# A minibinder on the surface of interleukin-2

The starting design was a 71-residue minibinder that lay with its second helix against interleukin-2, a cytokine that drives T-cell growth. Every structure here was computed, and every effect on binding reflects a prediction of the interface rather than a measurement.

Target sequence: MYRMQLLSCIALSLALVTNSAPTSSSTKKTQLQLEHLLLDLQMILNGINNYKNPKLTRMLTFKFYMPKKATELKHLQCLEEELKPLEEVLNLAQSKNFHLRPRDLISNINVIVLELKGSETTFMCEYADETATIVEFLNRWITFCQSIISTLT

Starting binder sequence: NKAKRISRKGKKTIKDFKRKVKEGRVTNHELTLFQLKLLLLVDEAEANDEVSQKLIKDMKQAISMIDMMLQ

Backbone model:
Amino acid sequence: MYRMQLLSCIALSLALVTNSAPTSSSTKKTQLQLEHLLLDLQMILNGINNYKNPKLTRMLTFKFYMPKKATELKHLQCLEEELKPLEEVLNLAQSKNFHLRPRDLISNINVIVLELKGSETTFMCEYADETATIVEFLNRWITFCQSIISTLT
Amino acid sequence: NKAKRISRKGKKTIKDFKRKVKEGRVTNHELTLFQLKLLLLVDEAEANDEVSQKLIKDMKQAISMIDMMLQ
């Protein structure tokens, strides 16, 4: 009798601990990952906006798909799908003064994006009708990161 | 030799573009990537007196075709 009641109390206590598991710790991890993503996107934007990049005008001819809606983490699916085109454009824009290392940088971004969007569920990205330049594309996702971080702080 | 490198890349890019179009279902991303490659090569080729004017014209024609396909 007493042992069964004690085990019940222990099991309930464990359930309460797991059910109230640290959303604060999860929120801090999400915020840190978004801050890393934000910094990586800003690094790319600053690198391509260098006035010594003679290929910038040509890079602006490439058009990226933009998300129809980007207000929550699952919408990072739309960014993930554009990471390969982004890497390819950055590789073409390489010059002696532009040492961004696109493969490594995009690989890091991809890991962060996969962790942030989570879930095995297939969210199907919906794209806006109008495409964007690399500058507009990067600014959109920078704004996304800043917006989500704002909701977490 | 810079002119030989530009010419080799230009010919390869046109060949790859034509092959991809023949395979069908070329995406807009693939088209705009070919166009970016060609624009960069034309810029280099026009700065180099030794690159064939025929090749430059062929690359510009491919760029124009891509513009029409993207409309």

At one end of the contact, the binder's His29 rested against the target's Phe62, Tyr65 and Pro85, with Thr32 also on Phe62. The binder's Leu33, Leu36, Lys37, Leu39 and Leu40 covered a patch that included the target's Arg58, Val89 and Leu92. At the other end, the binder's Asp43 formed a salt bridge with Arg58. All the edits fell in this binder helix, and each step began from the best design so far.

## Around the target's Arg58

The first step combined Leu36Asn and Leu39Lys, and the variant, modelled with the target, was seemingly a far weaker binder. The binder's Leu36 had nestled against the target's Arg58, Val89 and Leu92, and Leu39 against Arg58. The variant could not be placed reliably, so its new contacts were unknown. A polar amide on a greasy patch and a positive charge beside an arginine were both plausible liabilities.

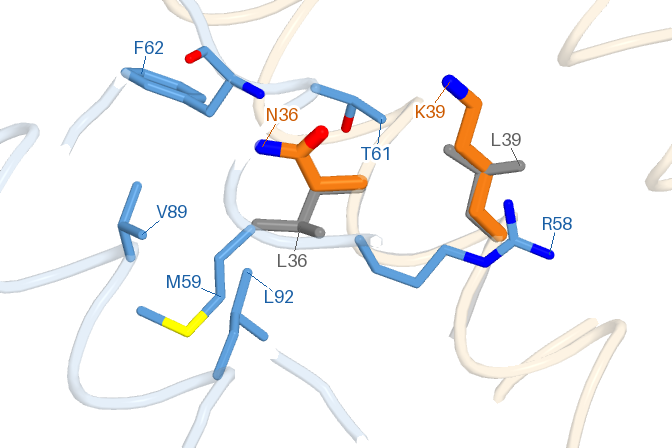
Leu36Asn and Leu39Lys laid onto the earlier pose near the target's Arg58, Val89 and Leu92, with old side chains gray, new ones orange and target residues blue. Only one of the repeated predictions is pictured each time, with dashes for its possible hydrogen bonds; only those that persist from model to model count as bonds in the text.

Asp43Leu came next and was predicted to be strongly unfavorable. Leucine could not replace the binder's salt bridge to the target's Arg58, and no dependable pose emerged. That charge pair probably helped fix the helix in place.

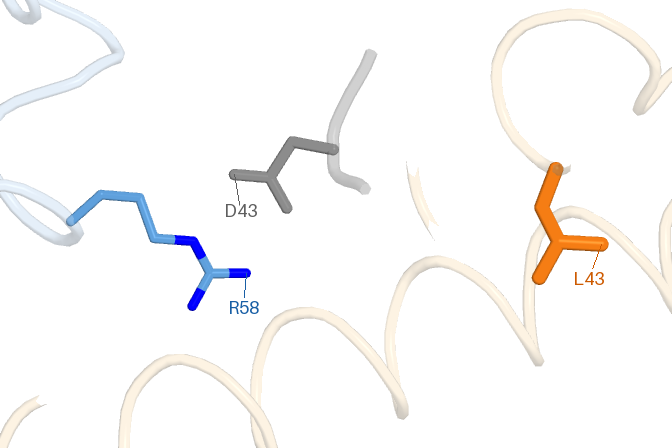
Asp43Leu laid onto the earlier pose beside the target's Arg58.

For Leu36Lys with Leu39Asp, the computed verdict was a badly impaired binder, again without a trustworthy pose. Aspartate might in principle have paired with the target's Arg58, but the step removed two leucines that lay against that residue and put a charge where Val89 and Leu92 had met hydrocarbon. The two edits' effects could not be separated.

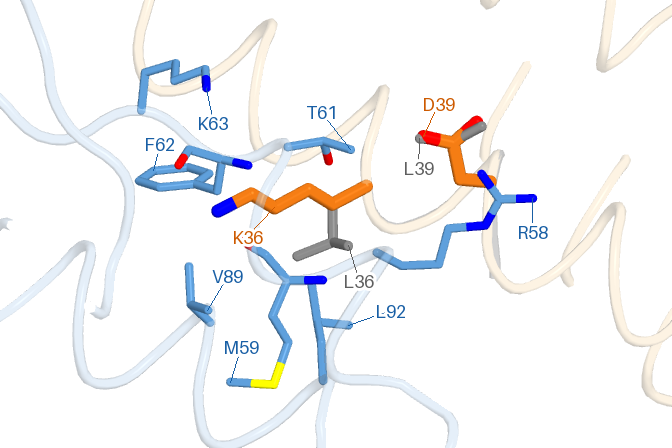
Leu36Lys and Leu39Asp laid onto the earlier pose near the target's Arg58, Val89 and Leu92.

## The rim at Thr61 and the patch beside it

With Gln35Arg in place, the binder was predicted to outbind the starting design. Its Gln35 had made no consistent contact, whereas arginine just grazed the target's Thr61. So light a touch hardly explained the gain, though the longer reach or positive charge may have helped. Arg35 was carried forward.

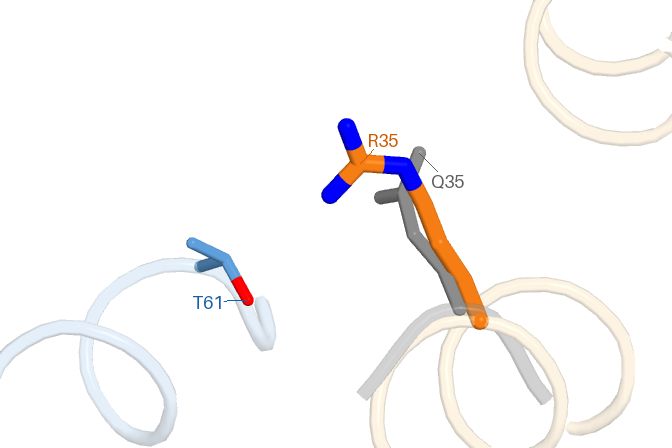
Gln35Arg beside the target's Thr61.

The call for Leu36Gln was that predicted binding fell sharply. Leucine's fit against the target's Arg58, Val89 and Leu92 gave way to an uncertain pose. This single edit showed that changing position 36 was enough to do the damage, presumably because an amide is costly to bury against nonpolar side chains.

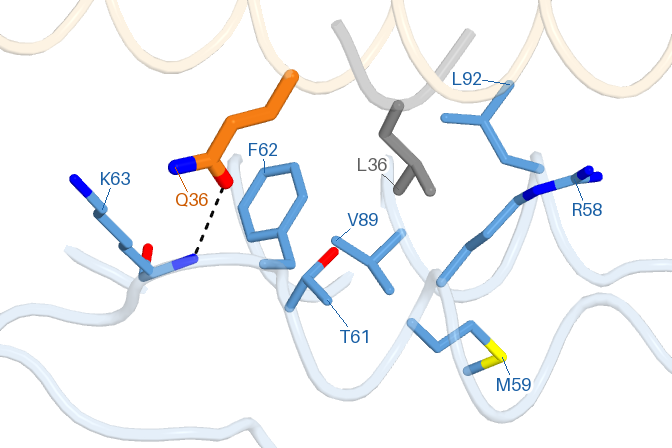
Leu36Gln among the target's Arg58, Val89 and Leu92.

The Arg35Asn variant modelled as a weaker binder than the best design so far. Short, neutral asparagine lost the brush with the target's Thr61 and found nothing steady in its place. Like the original glutamine, it lacked both the length and the charge of arginine.

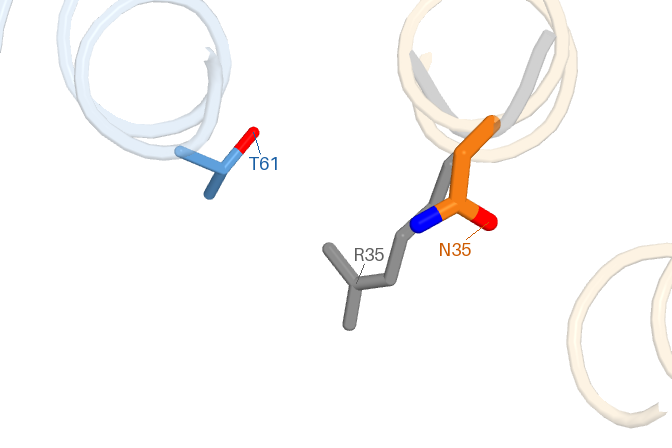
Arg35Asn beside the target's Thr61.

## Between Phe62 and Leu92

Leu33Ile together with Asp43Ile was computed to be highly unfavorable. In the best design so far, the binder's Leu33 lay against the target's Phe62 and Glu88, while Asp43 paired with Arg58. The variant had no reliable placement. Losing the salt bridge could have been sufficient, judging from Asp43Leu, so little could be concluded about isoleucine at 33.

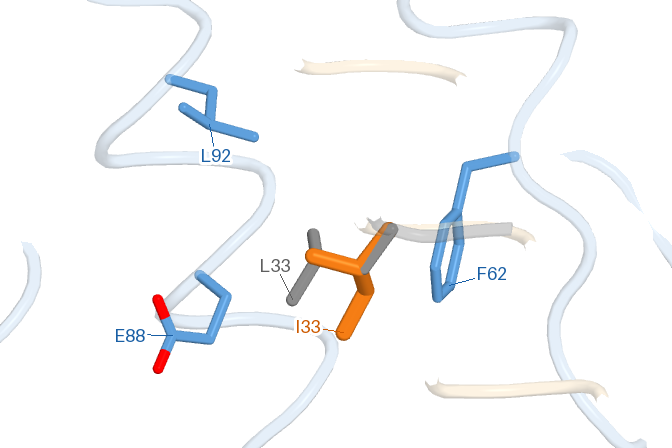
Leu33Ile laid onto the earlier pose near the target's Phe62, Glu88 and Leu92.

Leu36Phe drew a predicted verdict of severe impairment. Phenylalanine kept the position hydrophobic, yet no convincing pose survived. The space bounded by the target's Arg58, Val89 and Leu92 apparently selected for shape as well, and a broad, rigid ring may not have fitted where leucine did.

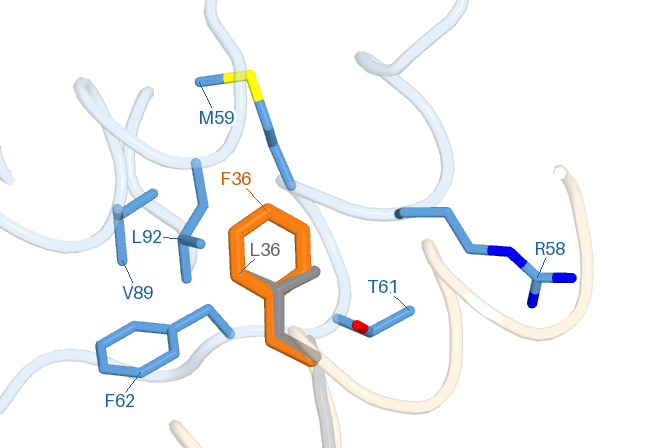
Leu36Phe among the target's Arg58, Phe62, Val89 and Leu92.

With Leu33His, the modelled binder fell far behind the best design so far. Leucine had leaned on the target's Phe62 and Glu88, but the histidine variant could not be positioned with confidence. A flat, polar ring was probably a poor substitute for an aliphatic chain there.

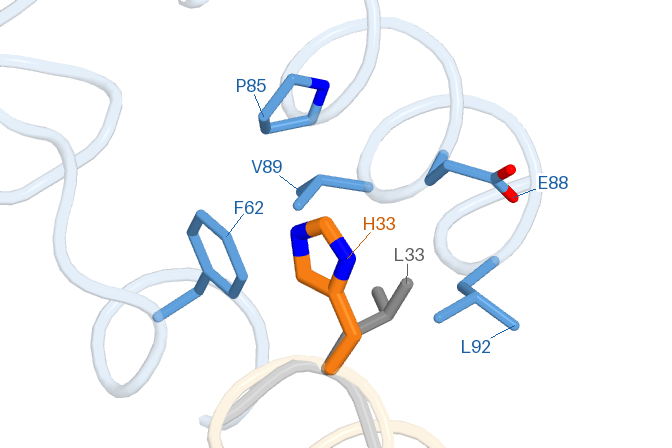
Leu33His laid onto the earlier pose near the target's Phe62, Glu88 and Val89.

For Arg35Tyr with Leu36Ile, predicted binding was down. The binder's Tyr35 made no lasting contact, giving up the touch on the target's Thr61. Ile36 kept Arg58 and Leu92 but traded Val89 for Phe62. Isoleucine thus allowed a defined pose, as the other replacements at 36 had not, though either edit could have caused the decline.

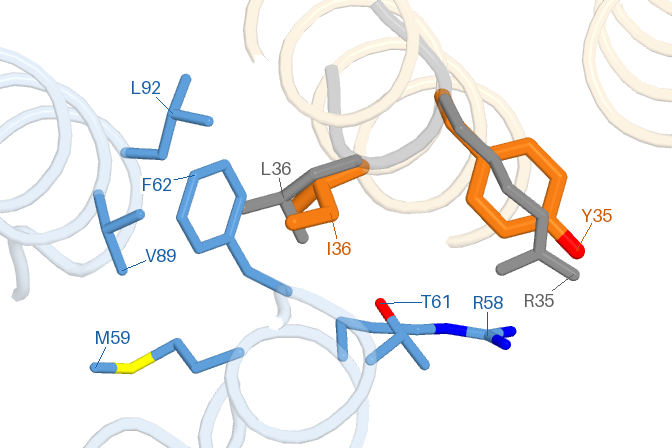
Leu36Ile and Arg35Tyr near the target's Arg58, Thr61, Phe62, Val89 and Leu92.

The variant carrying Leu33Met and Arg35Tyr was, in the model, seemingly no different as a binder. Met33 retained the target's Phe62 and Glu88 and added Pro85, while Tyr35 this time settled against Thr61. The extra contacts brought no net gain, perhaps because they only offset the loss of arginine. Neither edit was kept.

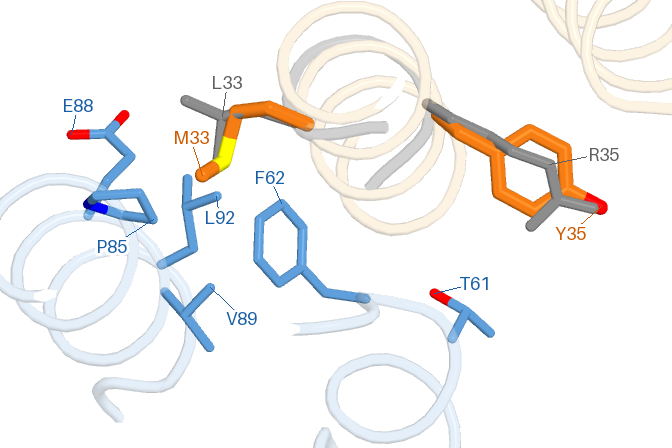
Leu33Met and Arg35Tyr near the target's Thr61, Phe62, Pro85 and Glu88.

Leu40Gln was predicted to be very unfavorable. The binder's Leu40 had sat among the target's Lys55, Arg58 and Leu92, and glutamine left the pose unresolved. Although two of those neighbors are charged, their long stems are hydrocarbon, so the site probably behaved as a nonpolar surface.

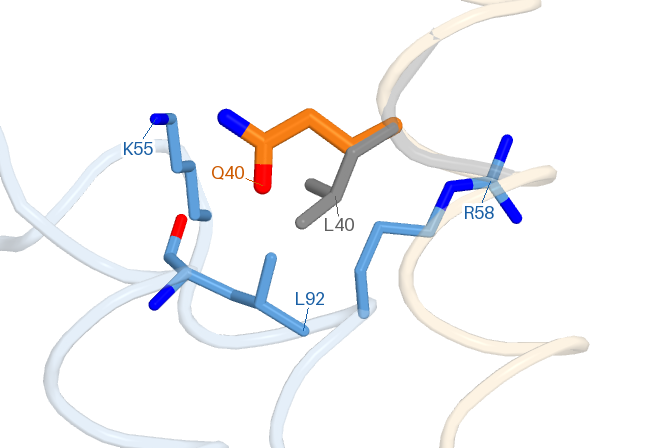
Leu40Gln laid onto the earlier pose among the target's Lys55, Arg58 and Leu92.

## Along the loop from Thr61 to Tyr65

For Thr32Gln with Leu33Met, the computed verdict was a greatly improved binder. Thr32 had contacted only the target's Phe62. Gln32 kept that contact, reached Lys63 and hydrogen-bonded to its backbone. Met33 held Phe62 and Glu88 and extended to Val89 and Leu92. Glutamine's length and amide seemed suited to the loop's exposed backbone, and flexible methionine to the adjoining patch. Neither was tested alone, so the gain belonged to the pair, and both were carried forward alongside Arg35.

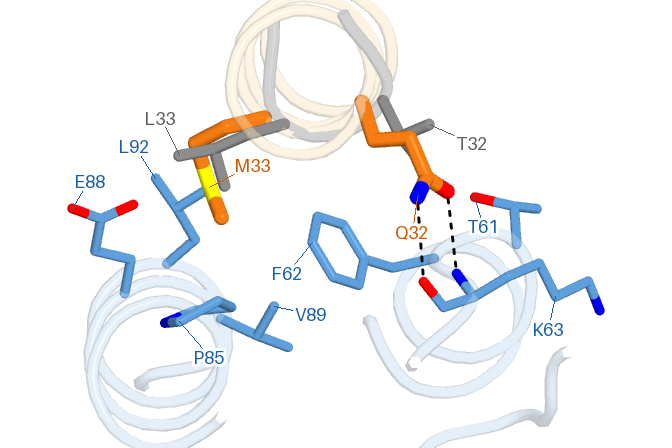
Leu33Met and Thr32Gln near the target's Phe62, Lys63, Glu88, Val89 and Leu92.

With Asn28Tyr and Gln32Arg, the binder was predicted to underperform the new best design by a wide margin. Tyr28, like asparagine, only skimmed the target's Tyr65. Arg32 kept Phe62 and the hydrogen bond to the Lys63 backbone, shifted its packing from Lys63 to Tyr65, and gained a salt bridge with Glu82. Meanwhile the binder's His29 came off Phe62. The larger side chains may have crowded this end of the helix, but the contacts did not fully explain so large a loss.

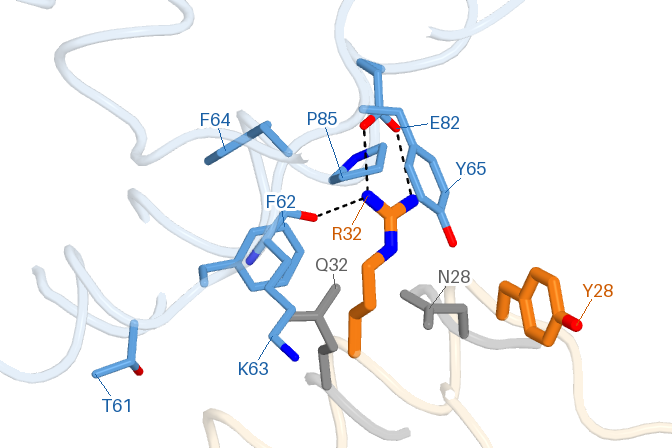
Gln32Arg and Asn28Tyr near the target's Phe62, Lys63, Tyr65 and Glu82.

For Arg35Lys, predicted binding was essentially flat, and arginine stayed. Lysine made no steady contact with the target, so the touch on Thr61 appeared dispensable. Set beside glutamine and asparagine, this suggested that a long, positive side chain mattered more than any particular contact.

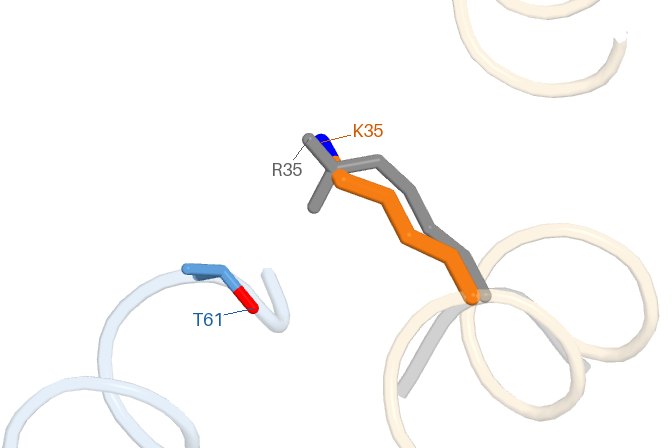
Arg35Lys beside the target's Thr61.

The Asn28Thr and Gln32Leu variant modelled as a weaker binder. Thr28 still only brushed the target's Tyr65. Leu32 lay against Phe62 and Lys63 but could not make glutamine's hydrogen bond. The binder's His29 took up a bond to the Lys63 backbone while losing its own to Glu82, and Met33 slipped off Leu92. The missing amide plausibly set off this rearrangement, although the edit at 28 could have contributed.

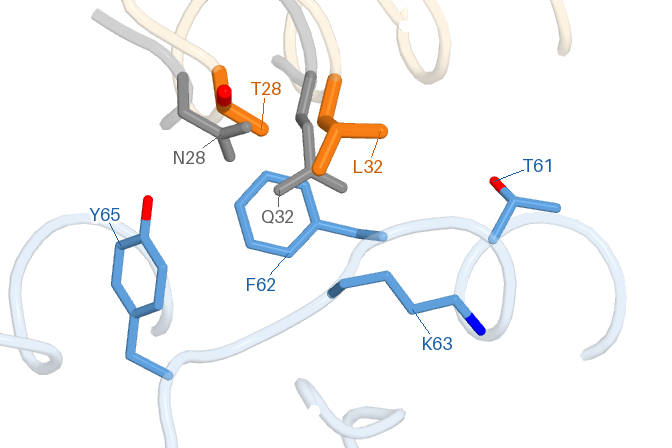
Gln32Leu and Asn28Thr near the target's Phe62, Lys63 and Tyr65.

## What the interleukin-2 surface wants

The best design overall carried Thr32Gln, Leu33Met and Gln35Arg. It was predicted to bind far better than the starting design, with a confidently modelled interface.

Final binder sequence: NKAKRISRKGKKTIKDFKRKVKEGRVTNHELQMFRLKLLLLVDEAEANDEVSQKLIKDMKQAISMIDMMLQ

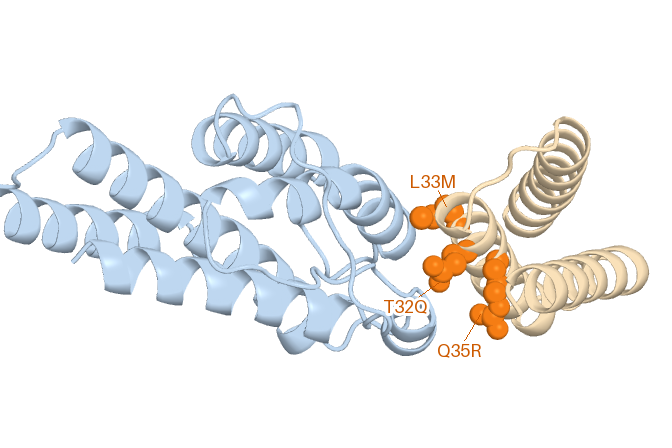
The whole final complex, with the target pale blue, the binder pale orange and the side chains that differ from the start as orange spheres.

The predictions favored a binder with an aliphatic center: leucines at 36 and 40 against the target's Leu92 and the stem of Arg58, and Asp43 pairing with that arginine's charge. Binder Leu39 and Lys37 also lined this patch, but the former was never changed alone and the latter never changed at all.

Toward the target's loop, the predictions favored Gln32 bonding to the Lys63 backbone together with Met33 spanning Phe62 to Leu92, while the binder's His29 stayed on Phe62 and bonded to Glu82. At the rim, binder position 35 did best with arginine or lysine.

They argued against polar residues at 36 or 40, phenylalanine at 36, histidine at 33, asparagine at 35 and a hydrophobic replacement for Asp43. Neither paired change at 28 and 32 was favored, even when it added a salt bridge, so a new contact had to be weighed against what its neighbors gave up.